Our target is the HTH crp-type domain-containing protein from Rhodospirillales.

Target sequence: MVRSETGAVVGDATKSPALSDYRTSHHTTLRTEAAMLHHHDVISRAVSTDREITLEALRVFTYLSRRLHFDHPVPVLQSELADALGMQRPNVNRAIKLLETKQILLRESKLGRAITFRLNPGLEGSRA

Starting binder sequence: SEVVEFTVYDRGEPVTVTLEFDENDRLIEVRFEYPSGDEEVYDFSEDNEDGKLFLRLLAYFLAQ

This is the structural model for those sequences.
């Protein structure tokens, strides 16, 4: 059994109200790593600002971000995506269109019956 | 383990999204927890680059 959340190392002098106010009572065990603060701060700020994100868009995003690439298109059959996520096809289509509108996905030529997509190369990090 | 947690609403019903990190700030899991008690889990622990990419794209997506 794990007990890592007993948070022995506490950066107790500082509170992070922006990080804790939005979400439930669980908090980061503050070893106060810059990378950890960066991720938490960015995600907390973004979630607080964007009210248009939907569960369906997040689920499709999470699934596709693990399957798509920046450097070549990958075929996506929306019926298979719907089945994998247990979503209705119109909702899958809506989620994909949102991701296209936000410039996360780029729609490309069909491969057979499947429309292909890639991750927007402009979002590839500064690592080549 | 350390977590970042936020809620999205699906037709008024709260769904909790949890990002779980190990002691080295590597993303190891993303979970969706539904009011029914059902869960959807994505395991990121096998490839740190997958986790880093996911977080970068998620931050961009949420900032729009």
């Amino acid at each position: 059994m794990v007990r890592s959340e007993t948070g022995a190392v506490v950066g107790d002098a500082t509170k992070s109200p922006a990080l804790s106010d939005y979400r439930t009572s669980h908090h980061t065990t503050l070893r106060t790593e810059a990378a950890m603060l960066h991720h938490h701060d960015v995600i907390s700020r973004a979630v607080s600002t964007d009210r248009e994100i939907t569960l369906e868009a997040l689920r499709v995003f999470t699934y596709l971000s693990r399957r798509l690439h920046f450097d070549h298109p990958v075929p996506v059959l929306q019926s298979e995506l719907a089945d994998a996520l247990g979503m209705q096809r119109p909702n899958v289509n809506r989620a994909i269109k949102l991701l296209e509108t936000k410039q996360i996905l780029l729609r490309e030529s069909k491969l057979g019956r499947a429309i292909t997509f890639r991750l927007n190369p402009g979002l590839e990090g500064s690592r080549a | 383990s350390e977590v970042v947690e936020f809620t999205v609403y699906d037709r008024g019903e709260p769904v909790t999204v949890t990002l779980e990190f190990d002691e080295n700030d590597r993303l190891i899991e993303v979970r969706f927890e539904y009011p029914s008690g059902d869960e959807e889990v994505y395991d990121f622990s096998e490839d740190n680059e997958d986790g880093k990419l996911f977080l970068r794209l998620l931050a961009y997506f949420l900032a729009q």

Every structure and every verdict on binding here comes from computation, not measurement.

## Step 1: E23D+E40K+L57K

With E23D+E40K+L57K installed, the design is predicted to be a far inferior binder, and it has no reliable pose. In the starting design, binder Glu23 has no steady contact, Glu40 forms a salt bridge with target Arg59, and binder Leu57 rests against target Phe61, Leu119 and Leu123. One new lysine could repel the arginine and the other could bury a charge, but we cannot separate their effects.

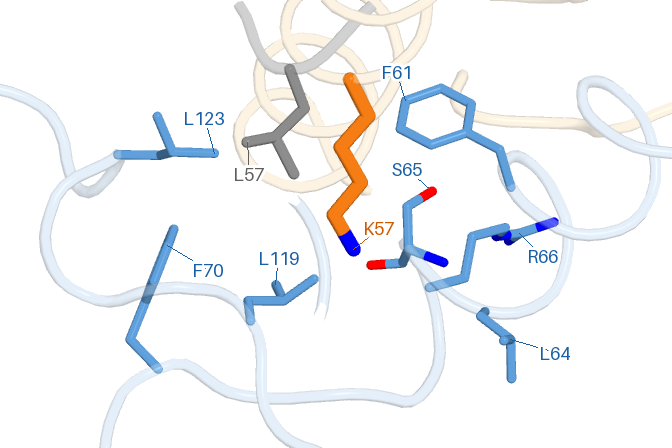
L57K laid onto the earlier pose near target Phe61, Leu119 and Leu123, with the old side chain gray, the new one orange and target residues blue. In every panel, a dashed line is a polar contact in that particular model; the text counts only contacts that most of the models share.

## Step 2: L57V+A63M+Q64E

L57V+A63M+Q64E yields a binder expected to grip the target less firmly than the incumbent, our best design so far. The pose shifts, and the shorter binder Val57 keeps target Phe61 but trades Leu119 and Leu123 for Ile104. At the binder's tail, Met63 reaches target Val42, and Glu64 forms a salt bridge with target Lys102. Those new contacts do not rescue the combination.

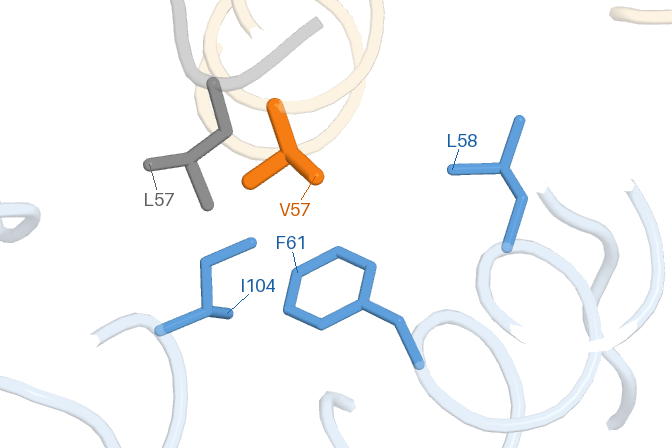
L57V near target Phe61 and Ile104, with the old binder laid onto the new pose.

## Step 3: T7S+L53V+L58I

The sequence containing T7S+L53V+L58I is predicted to bind about as tightly as the incumbent, which we keep. Binder Ser7 only grazes target Val47. In the binder's helix, Val53 retains target Phe70, while Ile58 holds target Phe61 but lets go of Ile43. Together, these conservative substitutions seem tolerated.

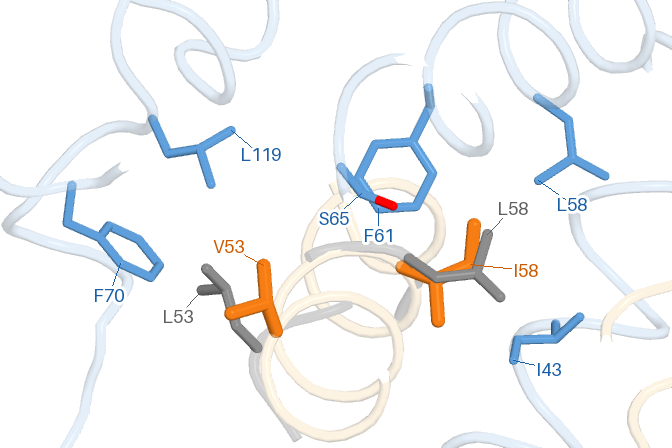
L58I and L53V beside target Ile43, Phe61 and Phe70.

## Step 4: Y60Q+F61M+L62Q

With Y60Q+F61M+L62Q in its helix, the binder comes out far inferior in the prediction. Binder Phe61 originally nestles among target Ile53, Ala57, Leu58, Phe61, Leu99, Lys102 and Ile104, and methionine covers only part of that pocket. Binder Gln60 loses target Ile104, and binder Gln62 loses target Val47 and Ile53. New hydrogen bonds to the target form, but they probably cannot repay so much lost nonpolar packing.

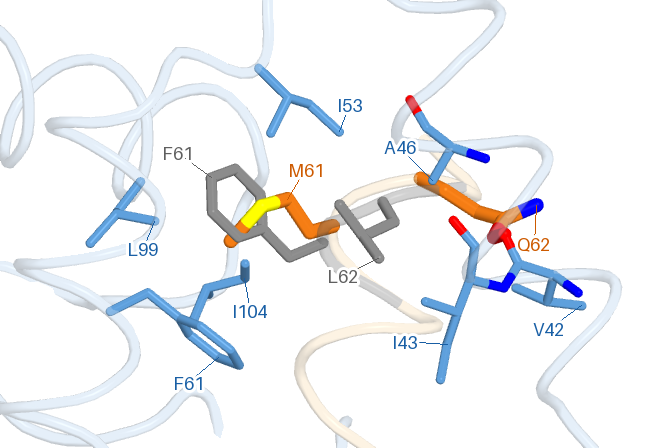
F61M and L62Q among target Ala46, Ile53, Phe61, Leu99 and Ile104.

## Step 5: F44Q

F44Q gives a binder with a far weaker predicted grip than the incumbent's. Phe44, in a binder loop, lies against target Arg66, and with glutamine there the model finds no trustworthy pose. An aromatic face suits the flat, charged end of an arginine, and the ring may also brace the binder's own fold.

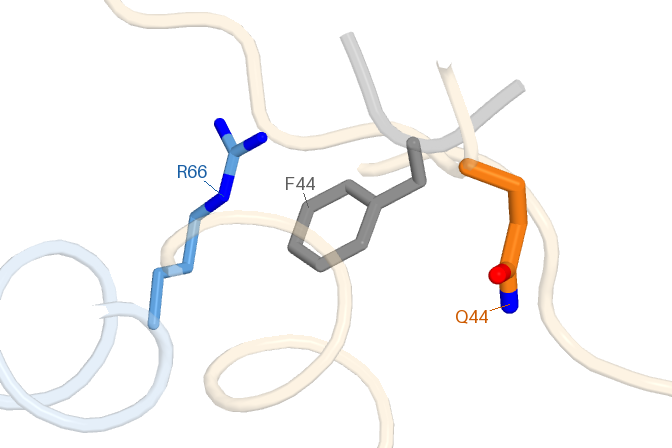
F44Q laid onto the earlier pose beside target Arg66.

## Step 6: L57I

The sequence carrying L57I is modelled as binding more loosely. Binder Ile57 keeps target Phe61 and Leu123 but exchanges Leu119 for Ile104, and the pose shifts. Isoleucine is as large and oily as leucine, so shape is the likely issue. Like the valine we saw here, it branches close to the backbone and misses target Leu119.

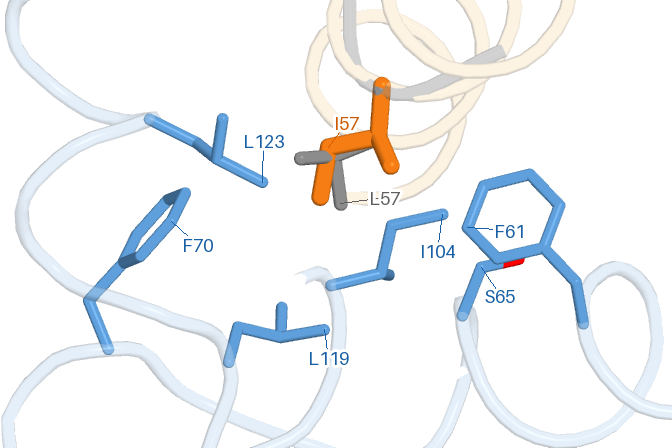
L57I among target Phe61, Ile104, Leu119 and Leu123.

## Step 7: E23A+F44V+L55M

With E23A+F44V+L55M in place, we expect a far inferior binder, and no dependable pose emerges. In the incumbent, binder Glu23 has no stable partner, Phe44 covers target Arg66, and binder Leu55 leans on target His39. Losing the ring is a plausible cause, given step 5, although the other substitutions may contribute.

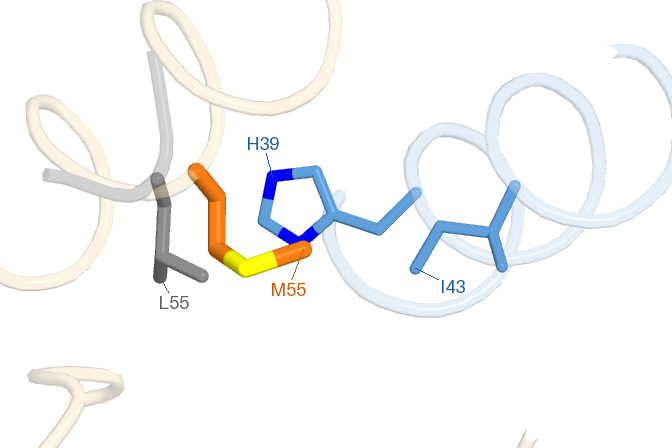
L55M beside target His39 and Ile43.

## Step 8: F61N

F61N produces a binder predicted to hold the target less firmly than the incumbent. It also docks differently. Binder Phe61 fills the nonpolar pocket we met in step 4, whereas Asn61 makes a hydrogen bond to the backbone of target Ser48 instead. A small amide presumably cannot anchor the helix in that pocket.

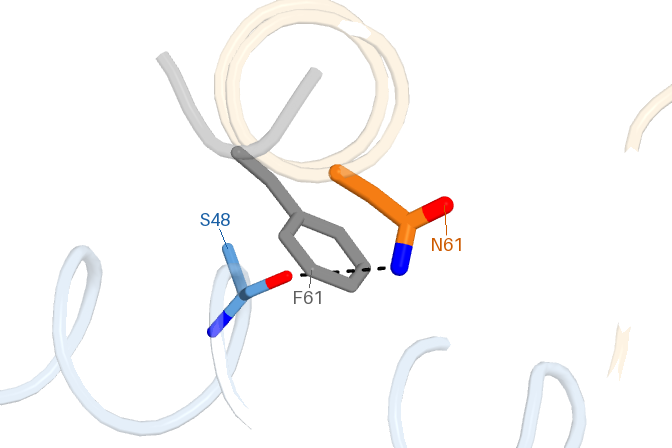
F61N near target Ser48, with the old binder laid onto the new pose.

## Step 9: F21M+F32H+E40S

The sequence with F21M+F32H+E40S is computed to bind far more loosely, and its pose is uncertain. All three positions lie in the binder's strands. In the incumbent, Phe21 touches target Met36, Phe32 spans target Leu55, Leu58, Arg59 and Thr62, and Glu40 pairs with target Arg59. Nonpolar surface and a charge partner disappear together, so we cannot blame any one substitution.

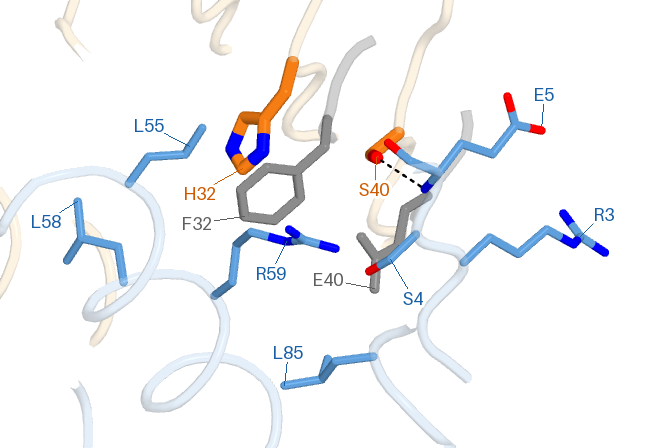
F32H and E40S near target Leu55, Leu58 and Arg59.

## Step 10: F44I

With F44I installed, the binder is predicted to be far inferior. Binder Ile44 still touches target Arg66, as the phenylalanine does, though the pose shifts. The contacts alone do not explain so large a drop. Alongside the glutamine and valine variants, it suggests that this position needs the broad ring, and that being hydrophobic is not enough.

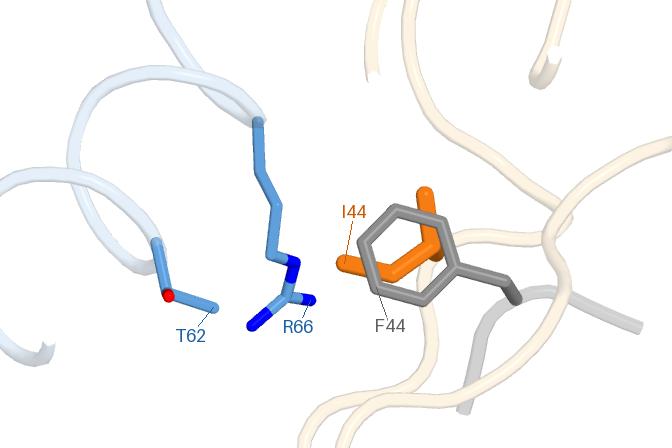
F44I beside target Thr62 and Arg66.

## Step 11: L55V

L55V yields a binder predicted to grip the target more firmly, and it becomes the incumbent. Binder Val55 meets target His39 just as leucine does, while the pose shifts and binder Glu2 and Phe21 leave target Met36. Perhaps the shorter side chain lets the helix settle more comfortably, but the contacts offer no clear explanation.

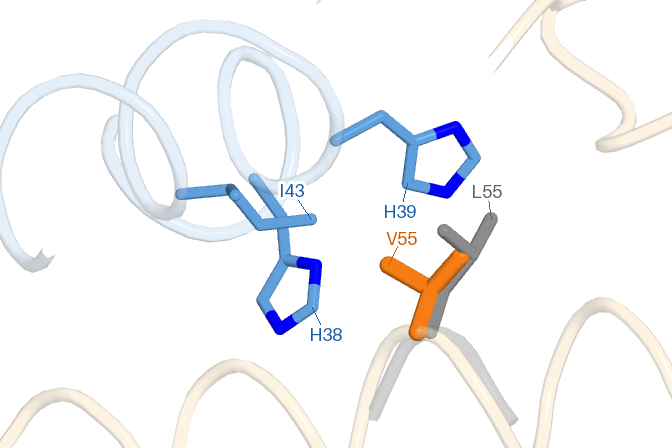
L55V beside target His38, His39 and Ile43.

## Step 12: V4F

The sequence containing V4F binds more loosely in the model than our new incumbent. On the binder's first strand, valine and phenylalanine both contact target His40 and Ile43. The ring finds no additional partner and the pose moves, so its bulk may simply be awkward here.

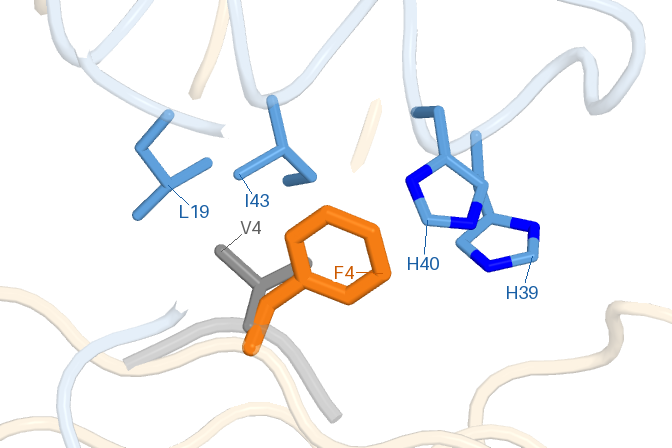
V4F near target His40 and Ile43, with the old binder laid onto the new pose.

## Step 13: Y42F

With Y42F added, we have a superior binder by prediction, and we carry it forward. In the previous incumbent, Tyr42 on the binder's fourth strand touches only target Thr62, while Phe42 also reaches target Tyr63 and Leu85. As the pose adjusts, binder Val30 and Phe44 join it on target Thr62. Removing the hydroxyl probably lets the ring sit more snugly on this largely nonpolar patch.

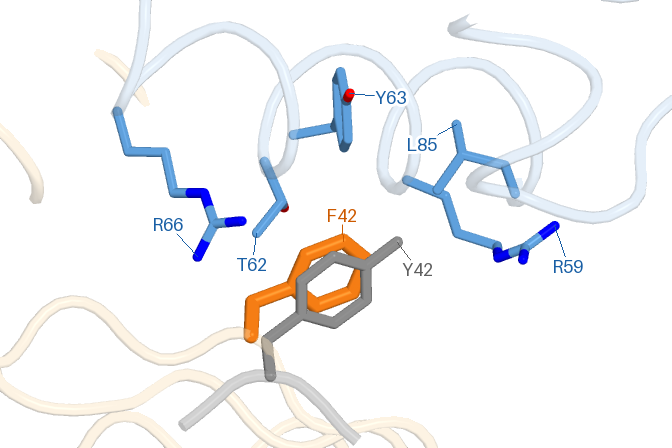
Y42F among target Thr62, Tyr63 and Leu85.

## Step 14: G51Q

G51Q gives a binder expected to grip less firmly than the incumbent. Gly51, in the binder's helix, just brushes target His39, and glutamine makes no lasting contact. Nearby, binder Val55 loses target Val42, although contacts appear elsewhere. There may be little room for a side chain, but the contacts do not settle that.

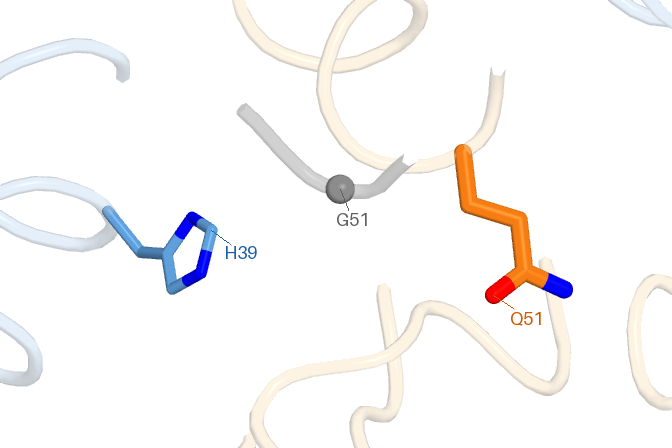
G51Q near target His39.

## Step 15: L53N

The sequence containing L53N is predicted to bind with roughly unchanged tightness, so the incumbent stays. Binder Leu53 touches target Phe70 and Glu124, and asparagine keeps only Phe70 in a shifted pose. As with valine in step 3, this helix position seems able to do without leucine, and here it even accepts a polar group.

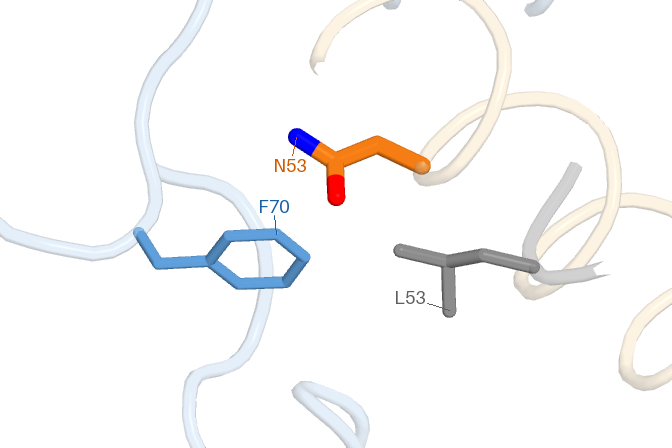
L53N beside target Phe70, with the old binder laid onto the new pose.

## Step 16: V15L

With V15L installed, the modelled binder proves far inferior. On the binder's second strand, either side chain touches target Leu55. But the pose shifts, binder Phe32 loses target Leu55, and binder Val30 and Phe42 lose target Thr62 and Tyr63, respectively. The longer side chain may nudge the sheet out of position, which gains along the helix apparently fail to offset.

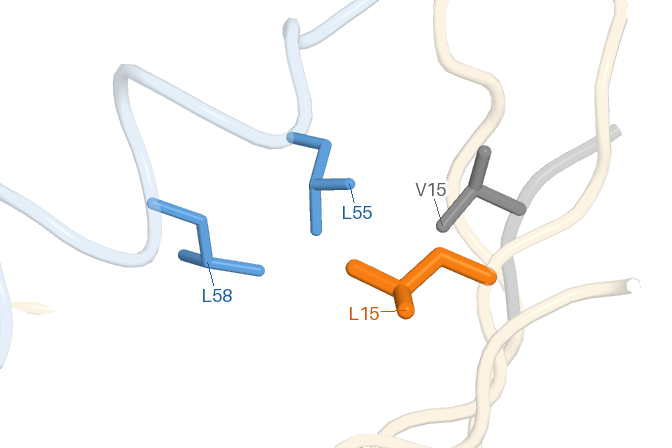
V15L beside target Leu55 and Leu58.

## Step 17: E5R+E49V+L53N

E5R+E49V+L53N yields a binder with a firmer predicted grip, and it replaces the incumbent. Binder position 5 still has no steady contact, and position 49 still only skims target Ser65. Binder Asn53, however, keeps leucine's contacts with target Phe70 and Glu124 and adds hydrogen bonds to the backbone of target Gly125 and Ser126. Binder Tyr9 also gains a backbone hydrogen bond with target Arg51. Since L53N alone makes little difference, the credit belongs to the combination.

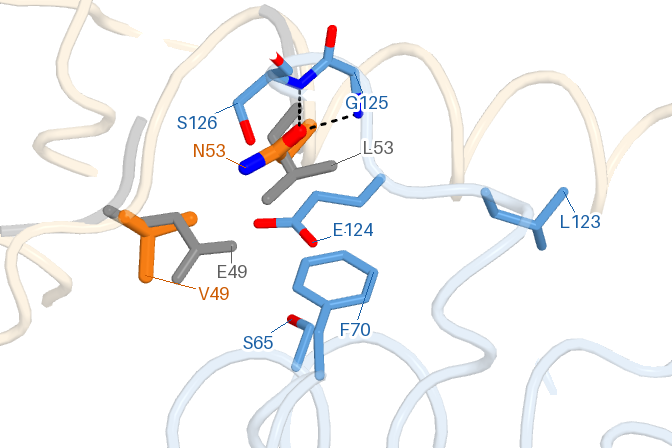
L53N and E49V near target Ser65, Phe70, Gly125 and Ser126.

## Step 18: F32Y

The sequence bearing F32Y is expected to bind about as tightly as the incumbent, and we do not adopt it. On the binder's third strand, Tyr32 keeps target Leu58 and Thr62, loses its packing against Arg59, and forms a hydrogen bond to Thr62. That bond may just repay the cost of taking the hydroxyl out of water.

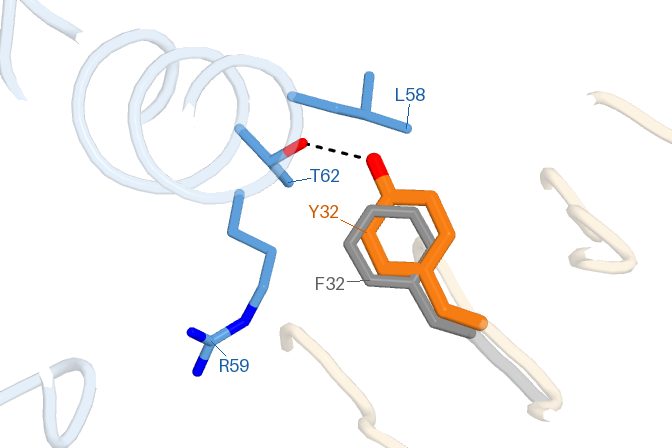
F32Y among target Leu58, Arg59 and Thr62.

## Step 19: V3I

With V3I installed, we predict an essentially equivalent binder, and the incumbent stands. On the binder's first strand, both side chains make only glancing contact with target Met36 and His40. The extra carbon probably has little to press against.

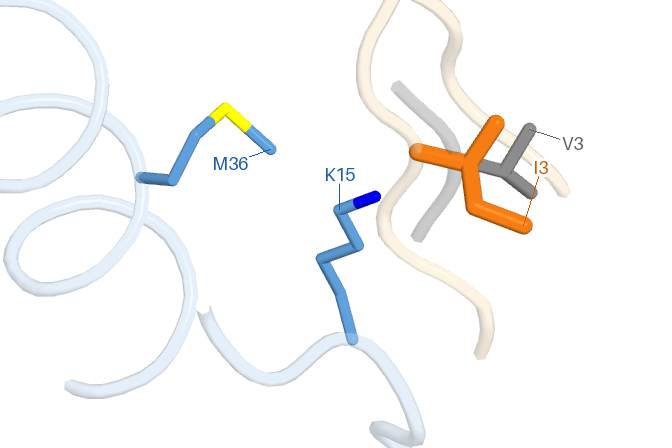
V3I near target Lys15 and Met36.

## What the target asks of a binder

The best design overall comes from step 17 and carries E5R+Y42F+E49V+L53N+L55V. It is predicted to bind far better than the start, with a confidently modelled interface.

Final binder sequence: SEVVRFTVYDRGEPVTVTLEFDENDRLIEVRFEYPSGDEEVFDFSEDNVDGKNFVRLLAYFLAQ

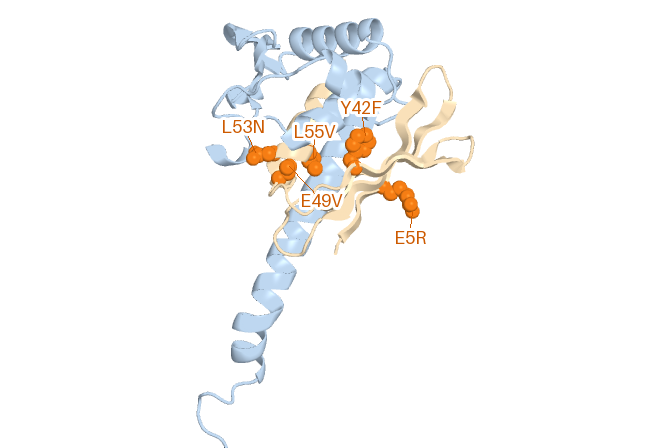
The final complex, with the target pale blue, the binder pale orange and side chains that differ from the start as orange spheres.

The predictions favor nonpolar side chains of the right shape. On the binder's helix, that means Phe61 in the pocket lined by target Ile53, Leu99 and Ile104, Leu57 against target Phe61, Leu119 and Leu123, and a compact Val55 by target His39.

On the binder's sheet and adjoining loop, they favor rings: Phe44 over target Arg66, Phe42 without a hydroxyl by target Tyr63 and Leu85, and phenylalanine or tyrosine at position 32 by target Thr62. Among polar contacts, the best design keeps binder Glu40 paired with target Arg59 and uses binder Asn53 to reach the target's backbone, though neither is shown to help on its own.

The predictions discourage removing the rings at binder positions 44 and 61, branching close to the backbone at 57, and adding bulk at Val4, Val15 or Gly51.